# Minibinder variants against citrate lyase acyl carrier protein

The target is the citrate lyase acyl carrier protein from Candidatus Moranbacteria.

Target sequence: MEIIIKIKERKISTILLQNKKEVDFLNIVEEHSLSEKLLPEIDRLIRKNKLKLEDIEKVTVDSDQEDNFTTTRIAKSVANAWNWNLKNKE

Starting binder: SELEILIKAEETDIIFVGEMIQRFVDELKREGEDGAASIYDQVRTRAVKQLKAYKARVEAALAAANS

Structure prediction before any mutation:
Amino acid sequence: MEIIIKIKERKISTILLQNKKEVDFLNIVEEHSLSEKLLPEIDRLIRKNKLKLEDIEKVTVDSDQEDNFTTTRIAKSVANAWNWNLKNKE
Amino acid sequence: SELEILIKAEETDIIFVGEMIQRFVDELKREGEDGAASIYDQVRTRAVKQLKAYKARVEAALAAANS
């Protein structure tokens, strides 16, 4: 199971993939809410699909904005932190 | 300068990411979801560390440009 944080035209979605196929998603409508809502929305997406946090094998960011944009940088920091945590749980 | 603007933006990002995820972690603890709270707190710590490293690189670039 994988999660993509998609940022397009100031809209943010969290997308759950199984075998590279989208099985569910949630929208975060307001860009300024990203730091507040990103992890809660990811957690909600996982729980909605009756998964455990460990079932998520990676998180990636698909952004139409460069890294100097706040939303892209926050999303990438969270995704990288999640992926680092997966590699280092031993 | 553009580098100064980036530094100010990054300071804001560090504050928001740290505080907002911490609030979520605290809510999970109050709900008895201690396992999930622990994992998201580790994500919080690493994300803040990466944002601080980015800021430090921009600060170093500013210092080099001024020398």
């Amino acid at each position: 199971m994988e999660i993509i944080i998609k940022i397009k035209e100031r809209k943010i979605s969290t997308i759950l993939l199984q075998n590279k196929k989208e099985v569910d998603f949630l929208n975060i409508v307001e860009e300024h809410s990203l730091s507040e809502k990103l992890l809660p929305e990811i957690d909600r997406l996982i729980r909605k699909n009756k998964l455990k946090l460990e079932d998520i094998e990676k998180v990636t960011v698909d952004s139409d904005q460069e890294d100097n944009f706040t939303t892209t940088r926050i999303a990438k920091s969270v995704a990288n932190a999640w992926n680092w945590n997966l590699k280092n749980k031993e | 300068s553009e580098l100064e603007i980036l530094i100010k933006a990054e300071e804001t990002d560090i504050i928001f990411v740290g505080e907002m995820i911490q609030r979520f972690v605290d809510e999970l603890k109050r709900e008895g979801e201690d396992g999930a709270a622990s994992i998201y707190d580790q994500v919080r710590t690493r994300a803040v560390k990466q944002l601080k490293a980015y800021k430090a690189r921009v600060e170093a670039a500013l210092a080099a440009a001024n020398s």

All structures and binding outcomes here are computed predictions, not measurements.

## 1. Y40T

Y40T versus the starting design, which is the first reference: a large advantage to the reference in predicted binding. On the binder's second helix, Y40 lies against target L39, D43, L53 and W82 and hydrogen-bonds to D43. With threonine, the binder cannot be placed reliably, probably because such a short side chain cannot span this mostly hydrophobic patch. Y40 stays.

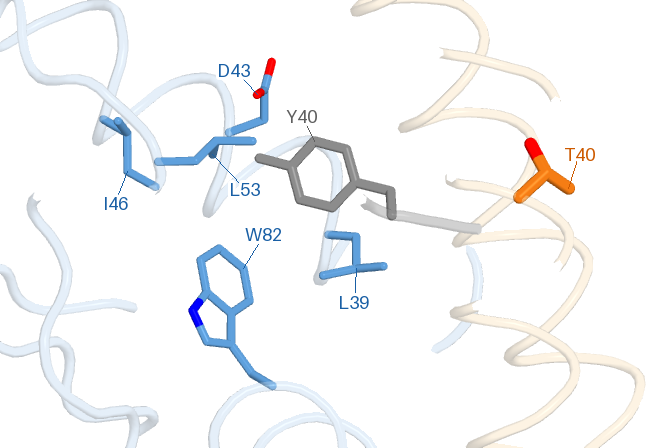
Y40T overlaid on the reference pose, with the old side chain gray, the new one orange, and target L39, D43, I46, L53 and W82 blue. Throughout, dashed lines are the polar contacts of just the one model drawn; the description keeps to bonds found in a majority of the models.

## 2. Q42R

Judged against the reference, the Q42R variant's predicted hold on the target is firmer. On helix 2, Q42 only grazes target N85. Arginine rests against N85, hydrogen-bonds to it and reaches the backbone of target N88, while binder V43 gains contact with target A81. A longer hydrogen-bond donor seems to suit this polar spot. The variant becomes the reference.

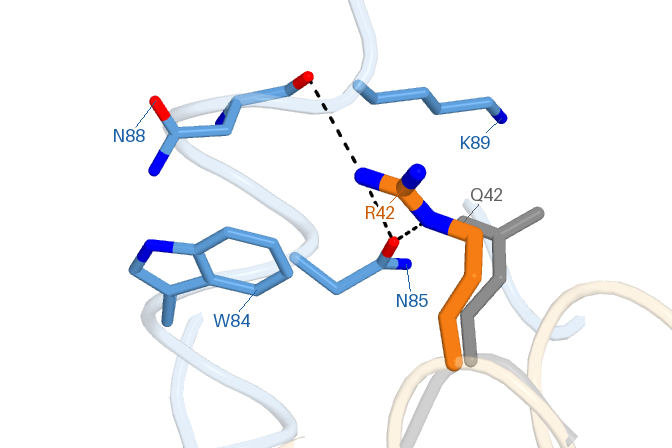
Q42R beside target W84, N85, N88 and K89.

## 3. Y40A

Predicted affinity after Y40A stands below that of the reference. Alanine removes both the ring that covers target L39, L53 and W82 and the hydroxyl that bonds to target D43. As with threonine, no dependable pose emerges, suggesting that Y40 anchors the binder. The change is dropped.

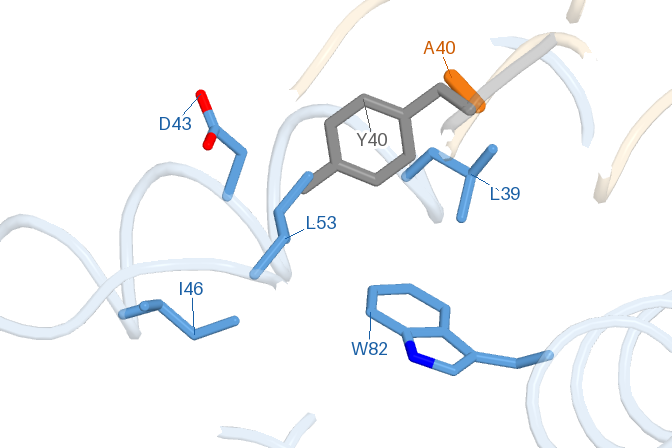
Y40A with target L39, D43, I46, L53 and W82.

## 4. R42H

With R42H, computed binding comes out weaker than for the reference. Histidine only brushes target N85 and loses arginine's hydrogen bonds to that residue and to the target's N88 backbone. Like the original glutamine, it is probably too short to bridge the gap. R42 stays.

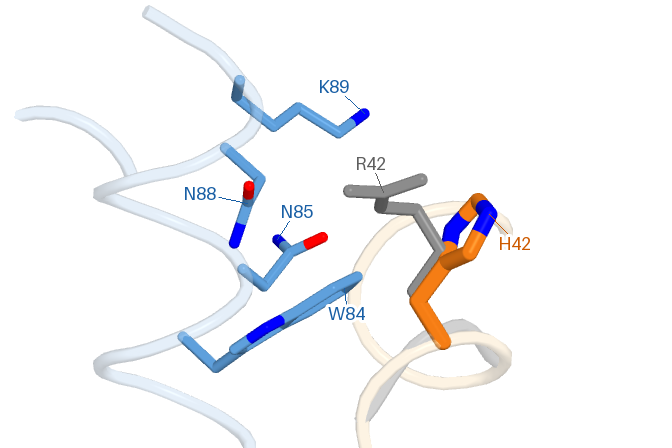
R42H near target W84, N85, N88 and K89.

## 5. L6I

L6I makes no real difference to predicted binding. On helix 1, L6 has only glancing contact with target N68, and isoleucine has no consistent partner. Exchanging similar hydrophobic side chains at so marginal a contact appears to matter little. The reference keeps L6.

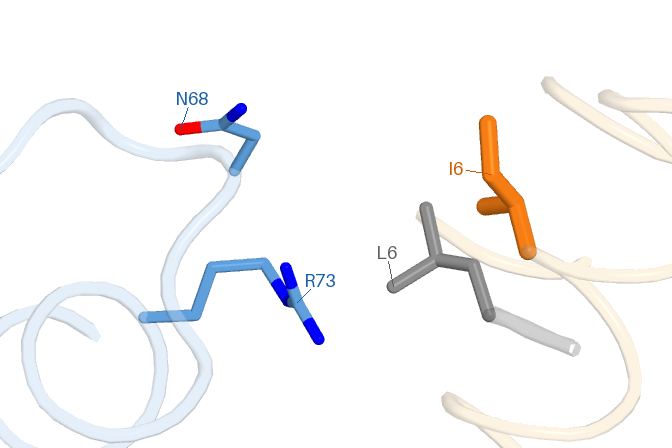
L6I with target N68 and R73.

## 6. I39F

The I39F variant is predicted to bind much more tightly than the reference. On helix 2, I39 meets target L53, whereas phenylalanine reaches both L53 and W82. The larger aromatic side chain plausibly covers this hydrophobic surface more fully.

Elsewhere, binder F16 and M20 gain contact with target I74, and the binder's R42 backbone bonds to target N85. Binder E10 loses its salt bridge to target R73, and binder D13 leaves target T70. The variant becomes the reference.

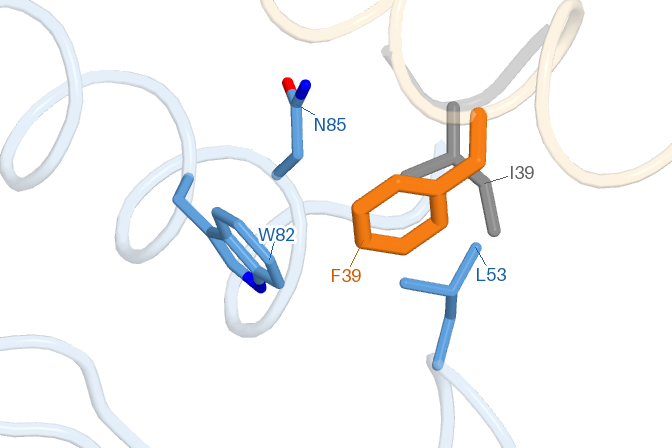
I39F beside target L53, W82 and N85.

## 7. E10T

E10T versus the reference: advantage to the variant in modelled binding. On helix 1, E10 has no persistent target contact in the current reference, and threonine has none either, so the contacts do not explain the gain. The change is carried forward.

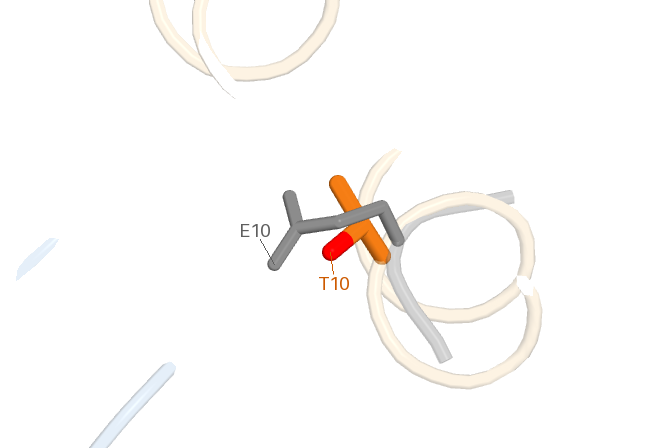
E10T, with no target residue near enough to be drawn.

## 8. Q50N

Against the reference, the Q50N variant's predicted hold is neither firmer nor looser. On helix 2, Q50 hydrogen-bonds to the backbone of target A81. The shorter asparagine only skims target N80 and A81, but binder L51 gains contact with target S77, which may offset the lost bond. The reference is unchanged.

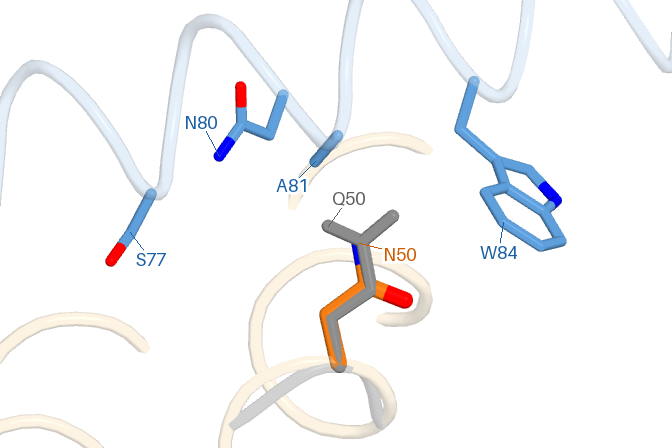
Q50N with target S77, N80, A81 and W84.

## 9. Y40L

Expected affinity after Y40L stands far below that of the reference. Leucine still touches target L53 and W82 but loses L39 and D43, including the hydrogen bond. Among other shifts, the salt bridge to target R47 passes from binder E33 to E31. Hydrophobicity alone seems insufficient here without the reach and flat face of a ring. Y40 stays.

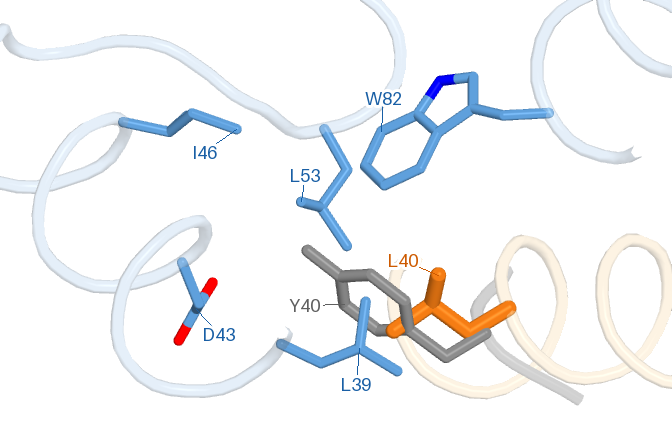
Y40L beside target L39, D43, I46, L53 and W82.

## 10. V43W

With V43W, predicted binding comes out much weaker than for the reference. On helix 2, V43 sits lightly against target V78, A81, W82 and N85. Tryptophan presses against target L39, A81, W82 and N85 and bonds to the A81 backbone, but binder D13, V17 and M20 all lose target I74. Its bulk may push helix 1 out of position, costing more than the local contacts return. The change is dropped.

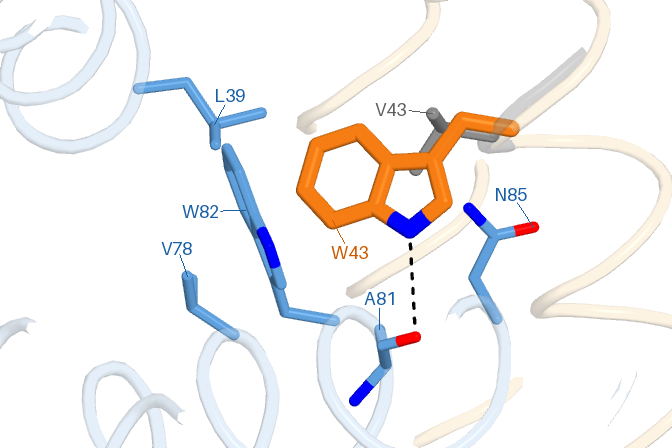
V43W, with the reference binder overlaid on the new pose, among target L39, V78, A81, W82 and N85.

## 11. V17Y+Q50F

V17Y+Q50F makes computed binding far weaker. On helix 1, V17 touches target I74, while tyrosine lies against target S35 and V78 instead. F50 meets target S77 and N80 but cannot make glutamine's bond to the A81 backbone. Binder F16 and M20 also lose target I74. Crowding is plausible, though neither change can be singled out, and both are dropped.

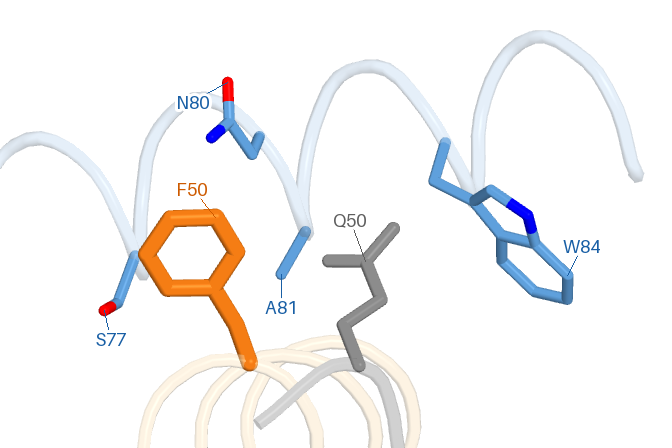
Q50F with target S77, N80, A81 and W84.

## 12. D13I+F16Q

The D13I+F16Q variant is expected to bind far less tightly than the reference. On helix 1, isoleucine touches target T70 and I74 but gives up D13's salt bridge to target R73. Glutamine loses F16's contacts with target S35 and I74 and finds no stable partner. The lost charge pair, the lost ring or both could be responsible. Neither change is kept.

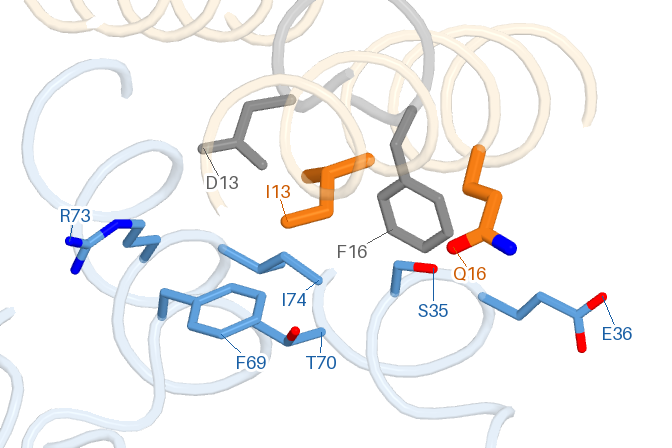
D13I+F16Q near target S35, E36, F69, T70, R73 and I74.

## 13. D13A

D13A versus the reference: a large predicted advantage to the reference. Alanine cannot pair with target R73 and only grazes target T70 and I74, while binder M20 also loses I74. With F16 intact, this variant isolates position 13 and suggests that the aspartate's salt bridge and packing help seat helix 1. D13 stays.

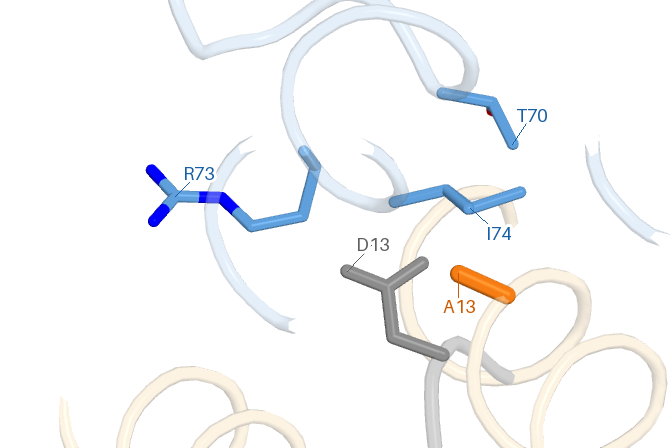
D13A beside target T70, R73 and I74.

## 14. E33K

The E33K variant's modelled hold on the target is about as firm as the reference's. In the binder's loop, E33 forms a salt bridge with target R47, and lysine puts a positive charge near that arginine instead. The tolerated reversal suggests that this pair contributes little, perhaps because water screens the charges. The reference keeps E33.

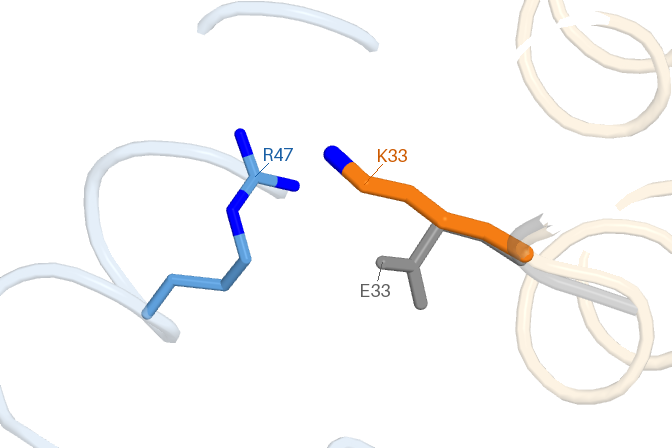
E33K with target R47.

## 15. A36S+Y40F

Predicted affinity after A36S+Y40F stands level with that of the reference. Phenylalanine preserves tyrosine's contacts with target L39, D43, L53 and W82, apart from the hydrogen bond. Also on helix 2, A36 only brushes target R47 and L53, whereas serine hydrogen-bonds to R47. The ring appears to be the main need at binder position 40, although the serine's bond could mask a cost of losing the hydroxyl. The pair is not carried forward.

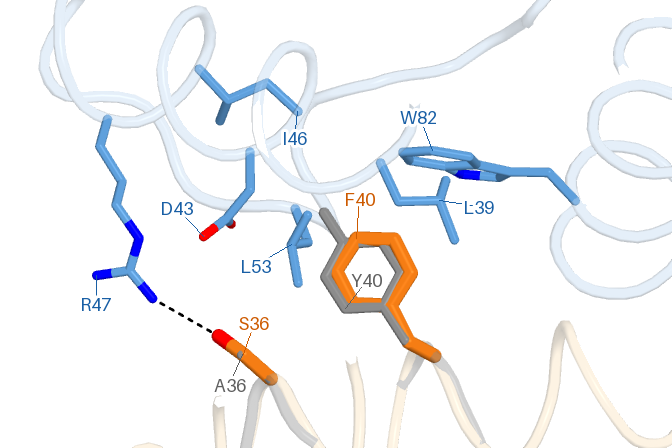
A36S+Y40F with target L39, D43, I46, R47, L53 and W82.

## 16. M20D+Q50N

With M20D+Q50N, computed binding comes out stronger than for the reference. On helix 1, M20 rests against target S35, E36 and I74. Aspartate gives up I74 but adds hydrogen bonds to S35 and the E36 backbone. At binder position 50, the hydrogen bond moves from the backbone of target A81 to that of S77. Binder F16 loses target S35 and I74.

Q50N alone ties with this same reference, which points to M20D, by itself or together with N50. Target S35 and E36 begin a helix, where free backbone NH groups would suit a carboxylate. The variant becomes the reference.

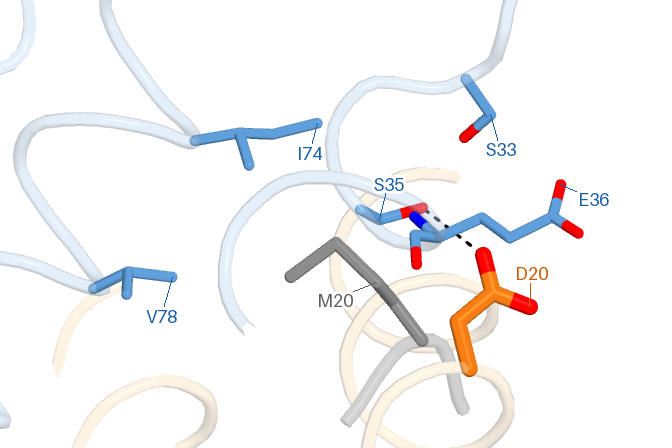
M20D near target S33, S35, E36, I74 and V78.

## 17. F24S+Y54E

F24S+Y54E makes predicted binding much weaker. On helix 1, F24 covers target L39, P40 and D43, of which serine retains only P40. On helix 2, Y54 lies against target D67 and R73, while glutamate makes no lasting contact. Binder D20 and N50 also lose their bonds to the target backbone. Either missing ring could contribute, and both changes are dropped.

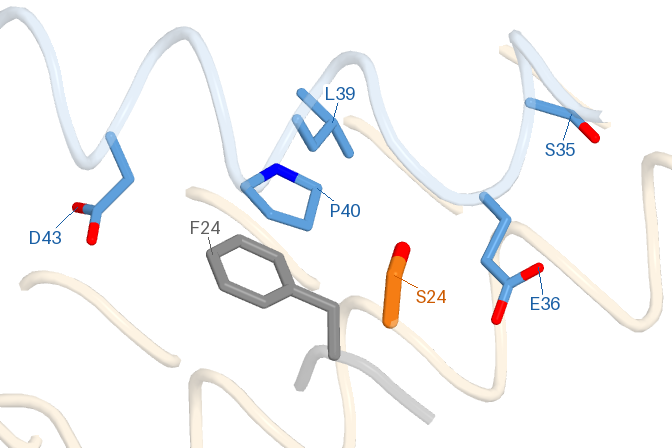
F24S with target S35, E36, L39, P40 and D43.

## 18. F24V

The F24V variant is predicted to bind far less tightly than the reference. Like serine, valine reaches target P40 but misses L39 and D43. Since valine is hydrophobic and binder Y54 is intact, the loss probably reflects a need for phenylalanine's size and shape. F24 stays.

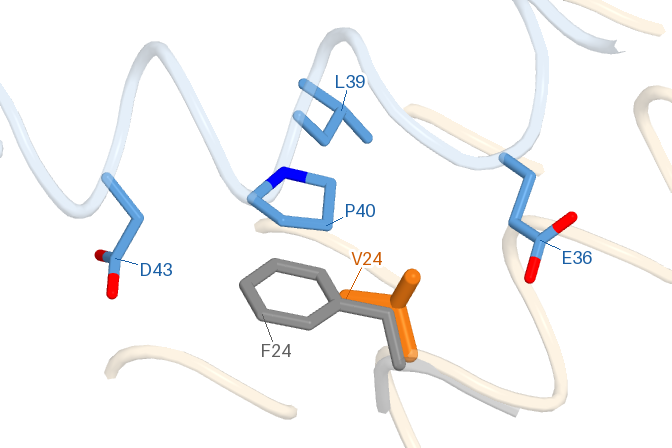
F24V beside target E36, L39, P40 and D43.

## Final design

The best design is variant 16, which carries E10T+M20D+I39F+Q42R+Q50N. It is predicted to bind far more strongly than the start, and its interface is modelled with confidence.

Final binder: SELEILIKATETDIIFVGEDIQRFVDELKREGEDGAASFYDRVRTRAVKNLKAYKARVEAALAAANS

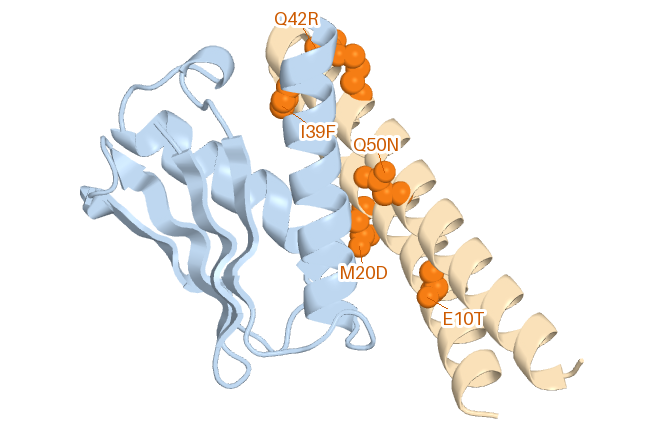
The final complex, with the target pale blue, the binder pale orange and the side chains that differ from the start as orange spheres.

## What this target wants

The predictions favor aromatic side chains at binder positions 24, 39 and 40, covering the surface formed by target L39, P40, D43, L53 and W82. The smaller residues tried at these positions all fare worse, even hydrophobic ones. Phenylalanine can stand in for Y40, at least alongside A36S.

Around this core, they favor polar side chains of suitable reach: aspartate at binder position 13 for target R73, arginine at 42 near target N85, and aspartate at 20 for target S35 and E36, tested together with asparagine at 50. Threonine is preferred to glutamate at binder position 10 for reasons the contacts do not show, while L6I and E33K are neutral.

The predictions argue against shrinking the core aromatics, removing binder D13 or putting tryptophan at binder position 43, and against the bulky pair V17Y+Q50F. A larger side chain seems to help where it extends an existing contact, as in I39F, and to hurt where it displaces the rest of the interface.